# Fitting an antibody to a Streptomyces DUF2188 protein

How can one binder suit a surface that is oily in one place and charged in the next? This site on a DUF2188 domain-containing protein from Streptomyces combines isoleucines on a helix and strand with a stretch bearing an arginine and several acids. Burying hydrocarbon is generally favorable, but a charge that loses its water needs a partner in return.

The target sequence is: MRVNKYAVTLDNGDVIRTSGTRNEAHARQIIEQHIKDGTSAQSAGRPSADSTDERCAGRTIDSIQLVERGRWG

The starting binder, an antibody Fv, is: VH: EVQLVQSGAEVKKPGSSVKVSCKASGGTFLLYRISWVRQAPGQGLEWMGGIKILFDTINYAQKFQGRVTITADESTSTAYMELSSLRSEDTAVYYCARDSSSKPDSLSWGQGTLVTVSS VL: NFMLTQPHSVSESPGKTVTISCTRSSGSFGRDGVYWYQQRPGSAPTTVIYRNKFRPSGVPDRFSGSIDSSSNSASLTISGLKTEDEADYYCQSYDRSLGTAVFGGGTKLTVL

Predicted starting complex, target first:
């Protein structure tokens, strides 16, 4: 299955680069889960070891753009 | 219930390379952050490097920079650590561990892989 | 870079309480956090505390973690000690700016 790189633009204009997803729908699903997990951690008062969690928490996805088509993995 | 299963023990000659695999089951592999940690006989734990799979972000401990390569294959849910230019002091048990900033129920360690470097 | 310093060994009797310290040489535990791992002889480590004070599912509540900012140290406290708690214990923290991690030297806990 081919996996690609996507640029995910959040509702505040921040751009998160991702790798390893098959298509835009897959990228959306995975980033939405990442946002949900980070939001839950912040609500519980757990420190984050990763600045990307902080950037994503509480956000929604504005757009997803293919950056690089991958080769078969 | 996330499990990490590592490849079997290896015996290597000085100057060669070793590649240890770490296959994950359960959970969502793309959301994993995998660390590689080694332990020489009778010694403590030493962090070698880690990968954030979704973000393709890889960081190495300075001591191993230039000798270690960490990769992941999403299609097989497997992470890899390759250590080159092996020396006798690289004899150790090599662990993969899933470390989590966001999902506490997924903290787990692989069973370890003994790598013996001897002439 | 920083170091994490742990006592080499500690011992205590069953039923008592022990505290294992982990002192950070520079920077603060702050958002980097501290993790505690238990390693019984011949076994892989297991996580007993993550992000300063939280227990993974299945870890008894007699294991607790804390941070003291004034001494820049973290502590693992084990109350109601059992012989099965005899193990090596490691603290670990992240260097958030470099994206790397550091382990303490480990503490051998003996339950007499």
């Amino acid at each position: 299955m081919r996996v690609n790189k996507y640029a995910v633009t959040l509702d505040n204009g921040d751009v998160i680069r991702t790798s390893g997803t098959r298509n835009e729908a897959h990228a959306r699903q995975i980033i939405e889960q990442h946002i949900k997990d980070g939001t839950s951690a912040q609500s519980a008062g757990r420190p984050s070891a990763d600045s990307t969690d902080e950037r994503c928490a509480g956000r929604t996805i504005d757009s997803i753009q293919l950056v690089e088509r991958g080769r078969w993995g | 219930e996330v499990q990490l299963v590592q490849s079997g023990a290896e015996v290597k000659k000085p100057g060669s390379s070793v590649k240890v695999s770490c296959k994950a089951s359960g959970g969502t592999f793309l959301l994993y952050r995998i660390s590689w940690v080694r332990q020489a006989p009778g010694q403590g734990l030493e962090w070698m490097g880690g990968i954030k799979i979704l973000f393709d972000t890889i960081n190495y401990a300075q001591k191993f920079q230039g000798r270690v390569t960490i990769t992941a294959d999403e299609s097989t849910s497997t992470a890899y650590m390759e250590l080159s230019s092996l020396r006798s002091e690289d004899t150790a048990v090599y662990y993969c561990a899933r470390d989590s900033s966001s999902k506490p129920d997924s903290l787990s360690w692989g069973q370890g892989t003994l790598v013996t470097v001897s002439s | 870079n920083f170091m994490l310093t742990q006592p080499h060994s500690v011992s205590e009797s069953p039923g008592k309480t022990v505290t294992i310290s982990c002192t950070r040489s520079s920077g603060s535990f702050g958002r980097d956090g501290v993790y505690w791992y238990q390693q019984r002889p011949g076994s892989a480590p297991t996580t007993v505390i993550y992000r300063n004070k939280f227990r993974p599912s299945g870890v008894p509540d007699r294991f607790s973690g804390s941070i003291d900012s004034s001494s820049n140290s973290a502590s693992l406290t084990i109350s109601g000690l059992k012989t099965e708690d005899e193990a090596d214990y490691y603290c670990q923290s992240y260097d958030r700016s470099l994206g790397t991690a550091v382990f303490g030297g480990g503490t051998k806990l003996t339950v007499l």

All structures and binding effects here are computed, not measured, and may be mistaken.

H: and L: mark the binder's heavy and light chains, and residues without a prefix belong to the target. Numbering is sequential along each chain. Each round is compared with the baseline, the best design so far, and its changes are carried forward only if they improve on it.

## Round 1

Any binding penalty from H:K103→R with L:R96→E? Yes, a penalty is predicted.

H:K103 rests against D37 and L:R96 forms a salt bridge with E54, but neither replacement finds a steady partner. H:R33 also loses its bridge to D50. A glutamate plausibly suits this acidic area poorly, though the blame cannot be divided between the changes.

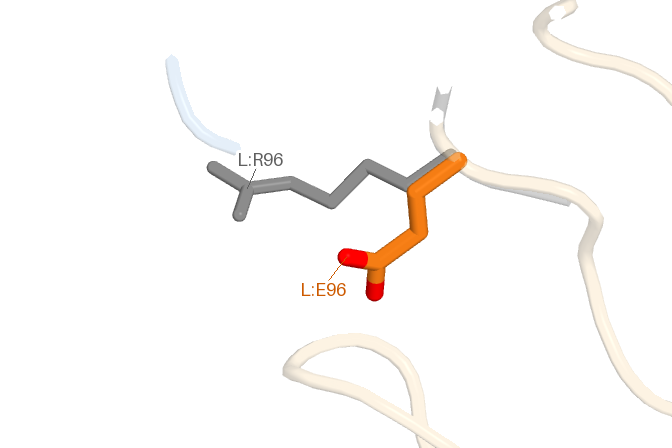
L:R96→E is shown with the old binder laid onto the new pose, the old side chain gray and the new one orange; target residues, blue in other close-ups, are too distant to draw. Here and below, any dashes link polar atoms that lie close in one sampled model; some don't hold up in repeat predictions, and the text doesn't count them.

## Round 2

Does the binder bind the target better with L:K53→F? No, predicted binding is about the same.

Neither side chain makes lasting contact from this CDR-L2 position, which may be why it tolerates the swap. Elsewhere, H:E74 meets G20, while H:R33 loses its fit against D50 and its salt bridge to D53.

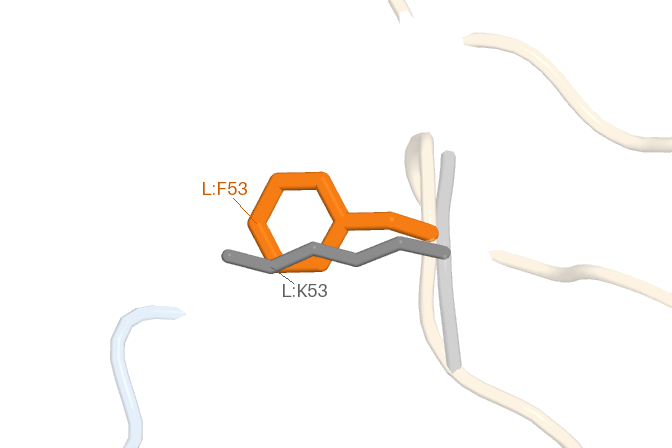
L:K53→F is shown with no target residue near enough to draw.

## Round 3

Does H:L30→H reduce the binder's affinity for the target? Yes, predicted affinity falls sharply.

This CDR-H1 leucine lies against G20 and I30. With histidine, the binder cannot be placed reliably, so its new contacts are unknown. A polar ring is probably a poor match for exposed backbone beside a hydrocarbon side chain.

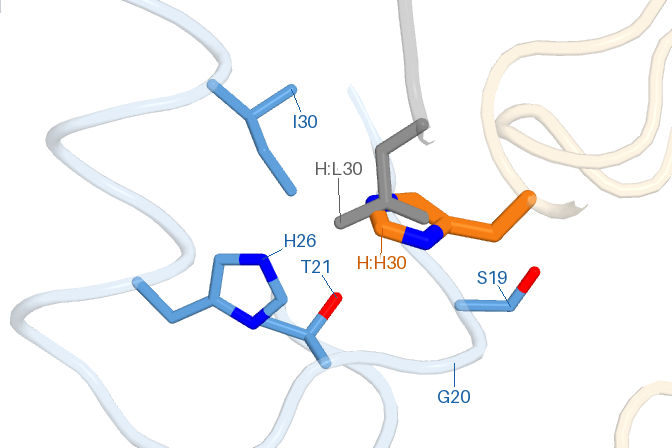
H:L30→H is shown with S19, G20, T21, H26 and I30.

## Round 4

Is there a binding cost to L:R31→W with L:F54→R? Yes, the pair has a computed cost.

In CDR-L1, L:R31 forms a salt bridge with E54, whereas tryptophan only grazes P47 and S48. In CDR-L2, the phenylalanine resting on R46 becomes a positive charge beside another positive charge. Either the lost attraction or the new repulsion could be responsible, and an added contact between H:F55 and T18 does not compensate.

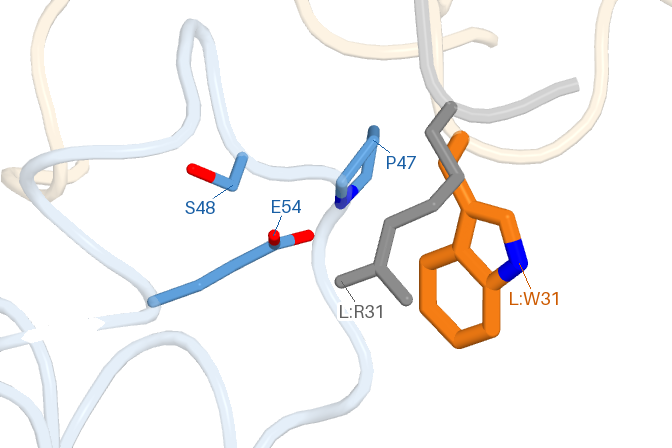
L:R31→W is shown with P47, S48 and E54.

## Round 5

Is the target bound better with H:L54→I? Yes, binding is predicted to improve, and the change enters the baseline.

Both isomers touch T18 and I30 from CDR-H2 and share a backbone hydrogen bond with S19. The differences lie elsewhere: H:F55 reaches I31 and H:E74 meets G20, while H:R33 loses its bridge to D53. Isoleucine branches closer to the backbone and may settle the loop more snugly.

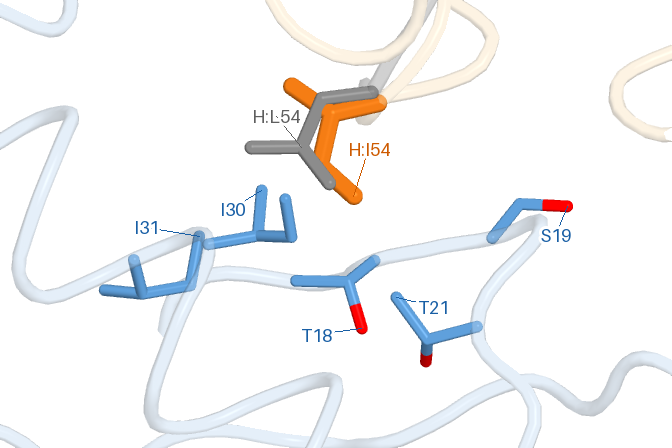
H:L54→I is shown with T18, S19, T21, I30 and I31.

## Round 6

Do H:S100→Y and L:F54→D reduce affinity? No, they leave predicted affinity about where it is.

The tyrosine in CDR-H3 brushes Q33 and D37, where serine has no steady contact. The aspartate stays against R46, as phenylalanine does, and adds a salt bridge. These contacts look useful and do not explain why the pair gains nothing.

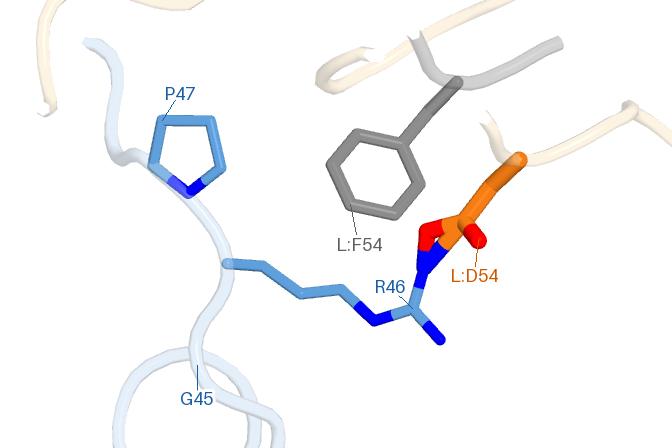
L:F54→D is shown with G45, R46 and P47.

## Round 7

Any binding penalty from H:P104→F with L:Y50→D? None is predicted, and no bonus either.

Phenylalanine, like the CDR-H3 proline it replaces, only skims R46. The framework aspartate trades tyrosine's packing against R46 for a salt bridge. L:R31 settles against E54, but L:R51 loses its hydrogen bond to the P47 backbone, so gains and losses may cancel.

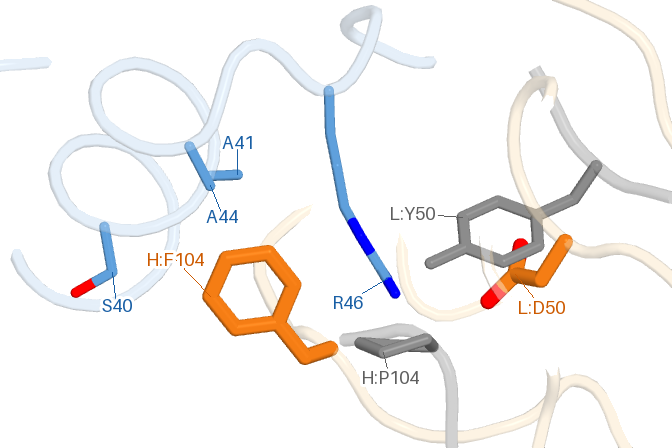
H:P104→F and L:Y50→D are shown with S40, A41, A44 and R46.

## Round 8

Does the binder hold the target better with L:F54→D and L:R96→K? Yes, modelled binding is better, and both changes join the baseline.

The aspartate again adds a salt bridge to R46. In CDR-L3, lysine keeps arginine's bridge to E54, and also lies along A49 and D50 and hydrogen-bonds to the S48 backbone. L:R51 no longer brings its charge close to R46, but loses its hydrogen bond to P47. The neutral result of round 6 hints that lysine matters, though neither change is tested alone.

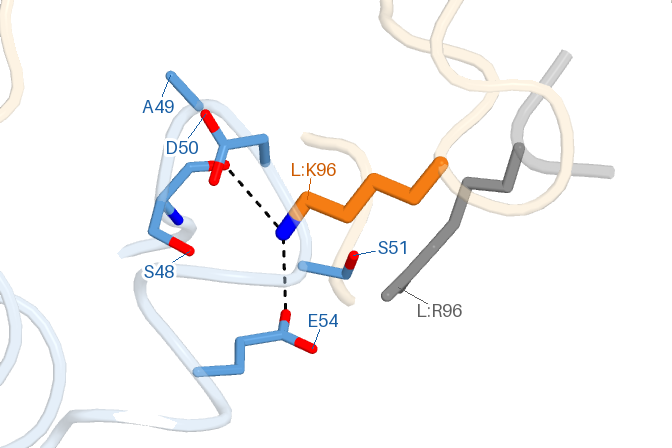
L:R96→K is shown with S48, A49, D50, S51 and E54.

## Round 9

Does H:L31→Y lower affinity for the target? Yes, computed affinity drops a great deal.

This CDR-H1 leucine nestles against I30, Q33 and H34 on the target's helix. The tyrosine variant yields no trustworthy bound arrangement. Its long, rigid, hydroxyl-tipped side chain may not fit a spot that accommodates compact hydrocarbon.

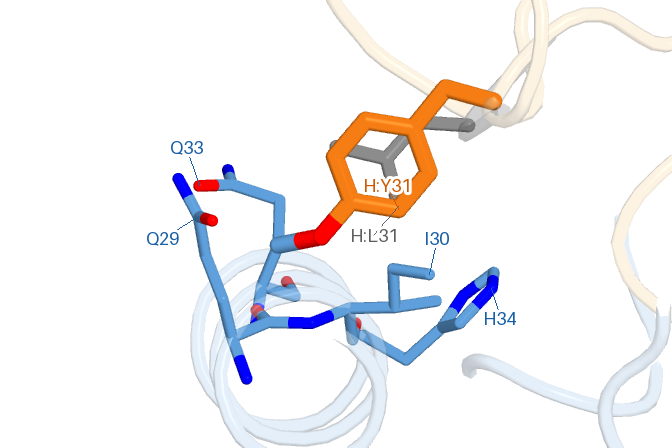
H:L31→Y is shown with Q29, I30, Q33 and H34.

## Round 10

Any cost to binding from L:G33→S? Yes, a cost is expected.

The CDR-L1 glycine lightly touches P47, and serine loses that contact. L:R51 and L:N52 also come away from P47, and L:R31 loses its bridge to E54. Even a small side chain may disturb loops that rely on glycine's size or flexibility.

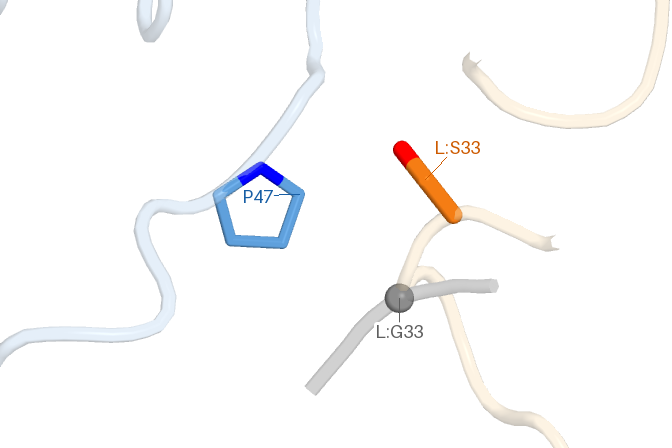
L:G33→S is shown with P47.

## Round 11

Does binding improve with H:F55→M? No, it is predicted to worsen.

From CDR-H2, phenylalanine spans I16, T18, I31, H34 and T52. Methionine gives up T18 and I31, and a new salt bridge from H:K52 to D53 does not rescue the design. Both side chains are hydrophobic, so the ring's breadth and rigidity probably make the difference.

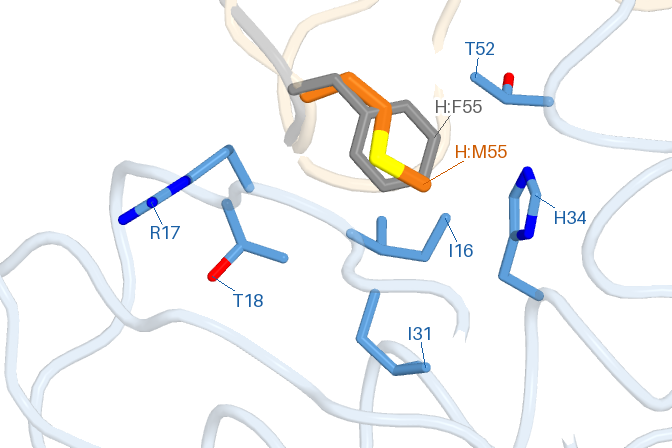
H:F55→M is shown with I16, R17, T18, I31, H34 and T52.

## Round 12

Does H:L30→H reduce affinity when made on the current baseline? Yes, the predicted loss is again large.

Leucine still covers G20 and I30, and histidine again leaves the binder's placement uncertain. The changes adopted since round 3 apparently do not relieve the need for this nonpolar contact.

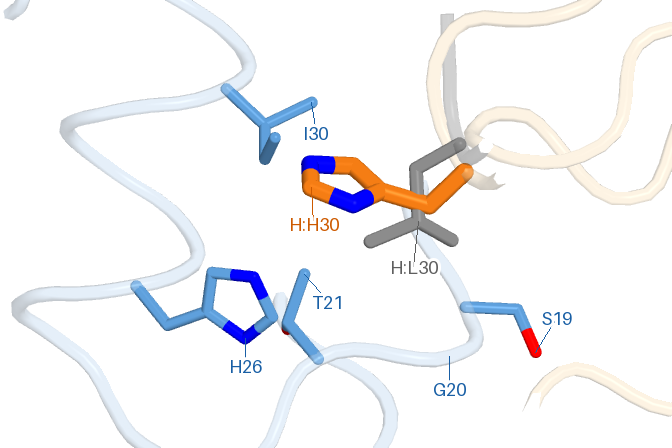
H:L30→H is shown laid onto the earlier design's pose, with S19, G20, T21, H26 and I30.

## Round 13

Any binding penalty from L:K53→F on this baseline? None in the prediction, and no real benefit.

Lysine now grazes R46, and phenylalanine rests against it more fully, while H:S102 gains contact with D37. Removing a positive charge near R46 sounds helpful, so the contacts leave the flat result unexplained.

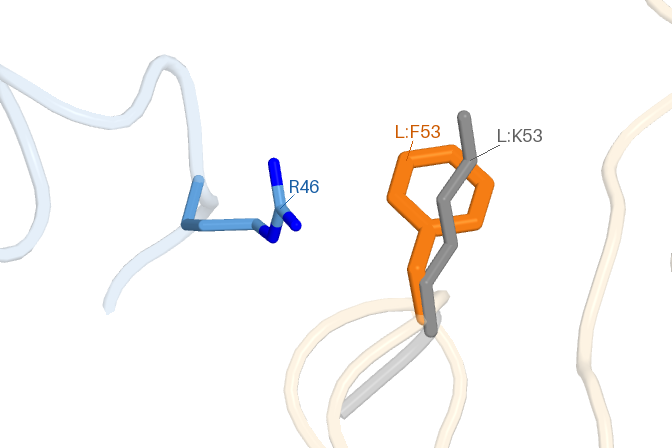
L:K53→F is shown with R46.

## Round 14

Does the antibody bind better with H:I54→S? No, modelled binding is far worse.

Serine keeps the backbone bond to S19 and still touches I30, but loses T18. H:L30 also leaves G20, and H:L31 leaves H34. New hydrogen bonds from H:K52 to T52 and from H:S102 to D37 seem poor compensation for looser nonpolar packing.

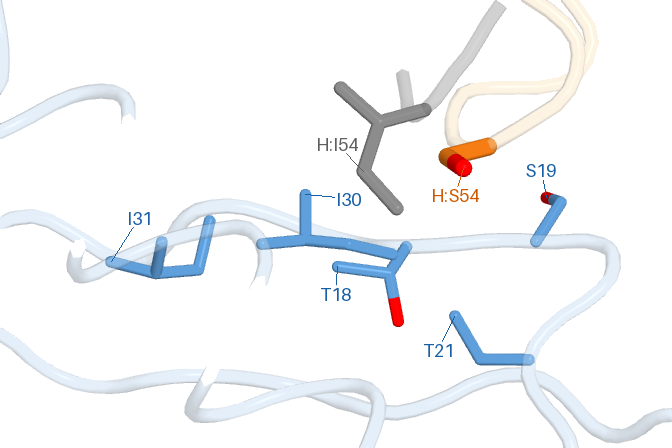
H:I54→S is shown with T18, S19, T21, I30 and I31.

## Round 15

Does L:Y94→F weaken the binder's affinity? No, expected affinity stays about level.

Either ring sits against A49 from CDR-L3, suggesting that the hydroxyl is dispensable. The L:R31 bridge to E54 and the L:K96 hydrogen bond to S48 disappear without evident cost.

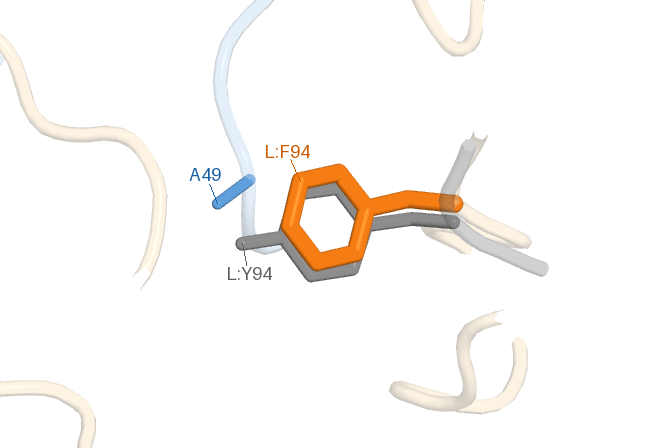
L:Y94→F is shown with A49.

## Round 16

Any binding penalty from H:K52→Y? None; it brings a predicted bonus and becomes part of the baseline.

The CDR-H2 lysine makes only glancing contact with H34, D50 and D53. Tyrosine lies against D50 and D53 and hydrogen-bonds to H34 and D53. H:R33 also meets A49 and H:K103 meets D37, although L:R51 brings its charge back near R46. A well-placed ring and hydroxyl apparently offer more than a loosely held charge, even beside acids.

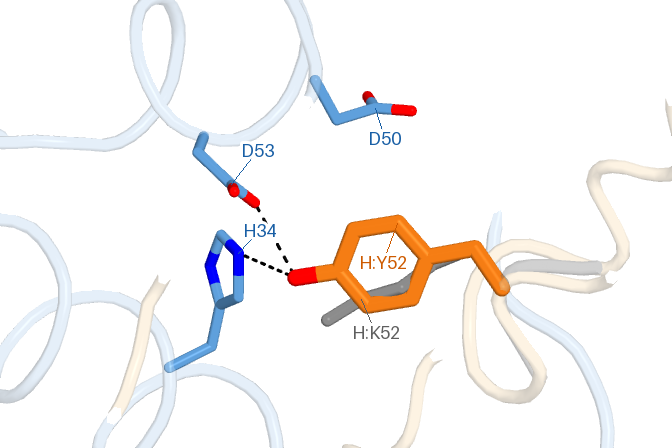
H:K52→Y is shown with H34, D50 and D53.

## Round 17

Is binding better with H:L31→N? No, it is predicted to be much worse.

Leucine's fit against I30, Q33 and H34 gives way to a complex that cannot be modelled with confidence. Asparagine is close to leucine in size but polar. Taken with round 9, this suggests that the position needs both modest size and nonpolar character.

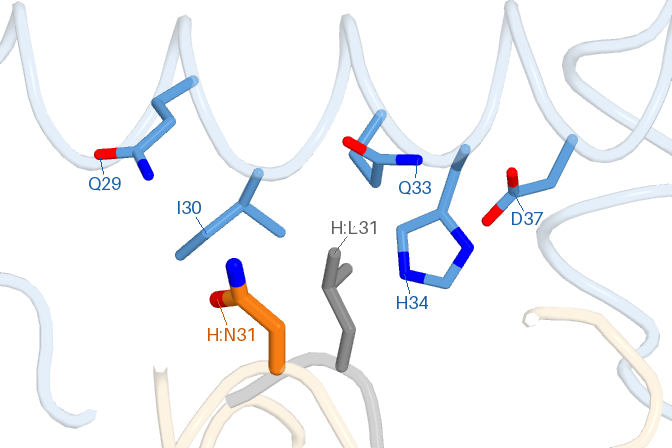
H:L31→N is shown with Q29, I30, Q33, H34 and D37.

## Round 18

Does H:I54→L reduce affinity for the target? Yes, predicted affinity falls steeply.

Leucine retains T18, I30 and the backbone bond to S19, and even adds I31, so the contacts do not explain the loss. The direction agrees with round 5, though the gap is larger on this baseline.

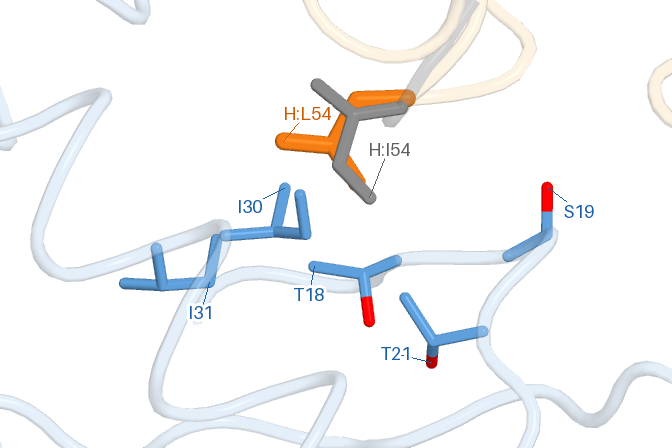
H:I54→L is shown with T18, S19, T21, I30 and I31.

## Which design comes out best?

The design from round 16 does, with predicted binding far better than the start and a confidently modelled interface. It carries H:K52→Y, H:L54→I, L:F54→D and L:R96→K.

Its sequence is: VH: EVQLVQSGAEVKKPGSSVKVSCKASGGTFLLYRISWVRQAPGQGLEWMGGIYIIFDTINYAQKFQGRVTITADESTSTAYMELSSLRSEDTAVYYCARDSSSKPDSLSWGQGTLVTVSS VL: NFMLTQPHSVSESPGKTVTISCTRSSGSFGRDGVYWYQQRPGSAPTTVIYRNKDRPSGVPDRFSGSIDSSSNSASLTISGLKTEDEADYYCQSYDKSLGTAVFGGGTKLTVL

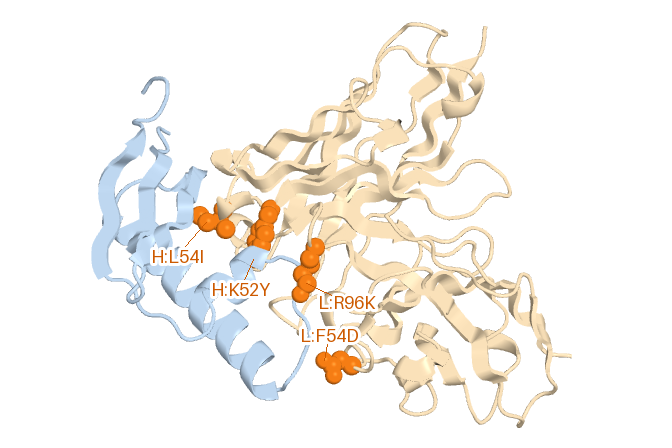
The whole final complex is shown with the target pale blue, the binder pale orange and the side chains that differ from the start as orange spheres.

## What does this target want from a binder?

The predictions favor a closely fitted nonpolar patch against the target's helix and strand. H:L30 covers G20 and I30, H:L31 meets I30, Q33 and H34, and the broad ring of H:F55 reaches I16, I31 and their neighbors. H:I54 pairs its backbone with S19 and is preferred to both serine and leucine. Beside this patch, H:Y52 supplies a ring and hydrogen bonds to H34 and D53.

On the light chain, the predictions favor complementary charges, tested as a pair: L:D54 opposite R46 and L:K96 opposite E54. They also prefer glycine to serine at L:G33, near P47, while L:K53 and L:Y94 tolerate phenylalanine.

They argue most strongly against polar replacements for H:L30, H:L31 and H:I54, and against restoring leucine at the last of these. Exchanging the H:F55 ring for methionine is also disfavored. The paired changes suggest, less certainly, avoiding an acid in place of L:K96 or more positive charge beside R46. An added salt bridge does not always improve predicted binding, and the largest losses all follow changes to the nonpolar patch.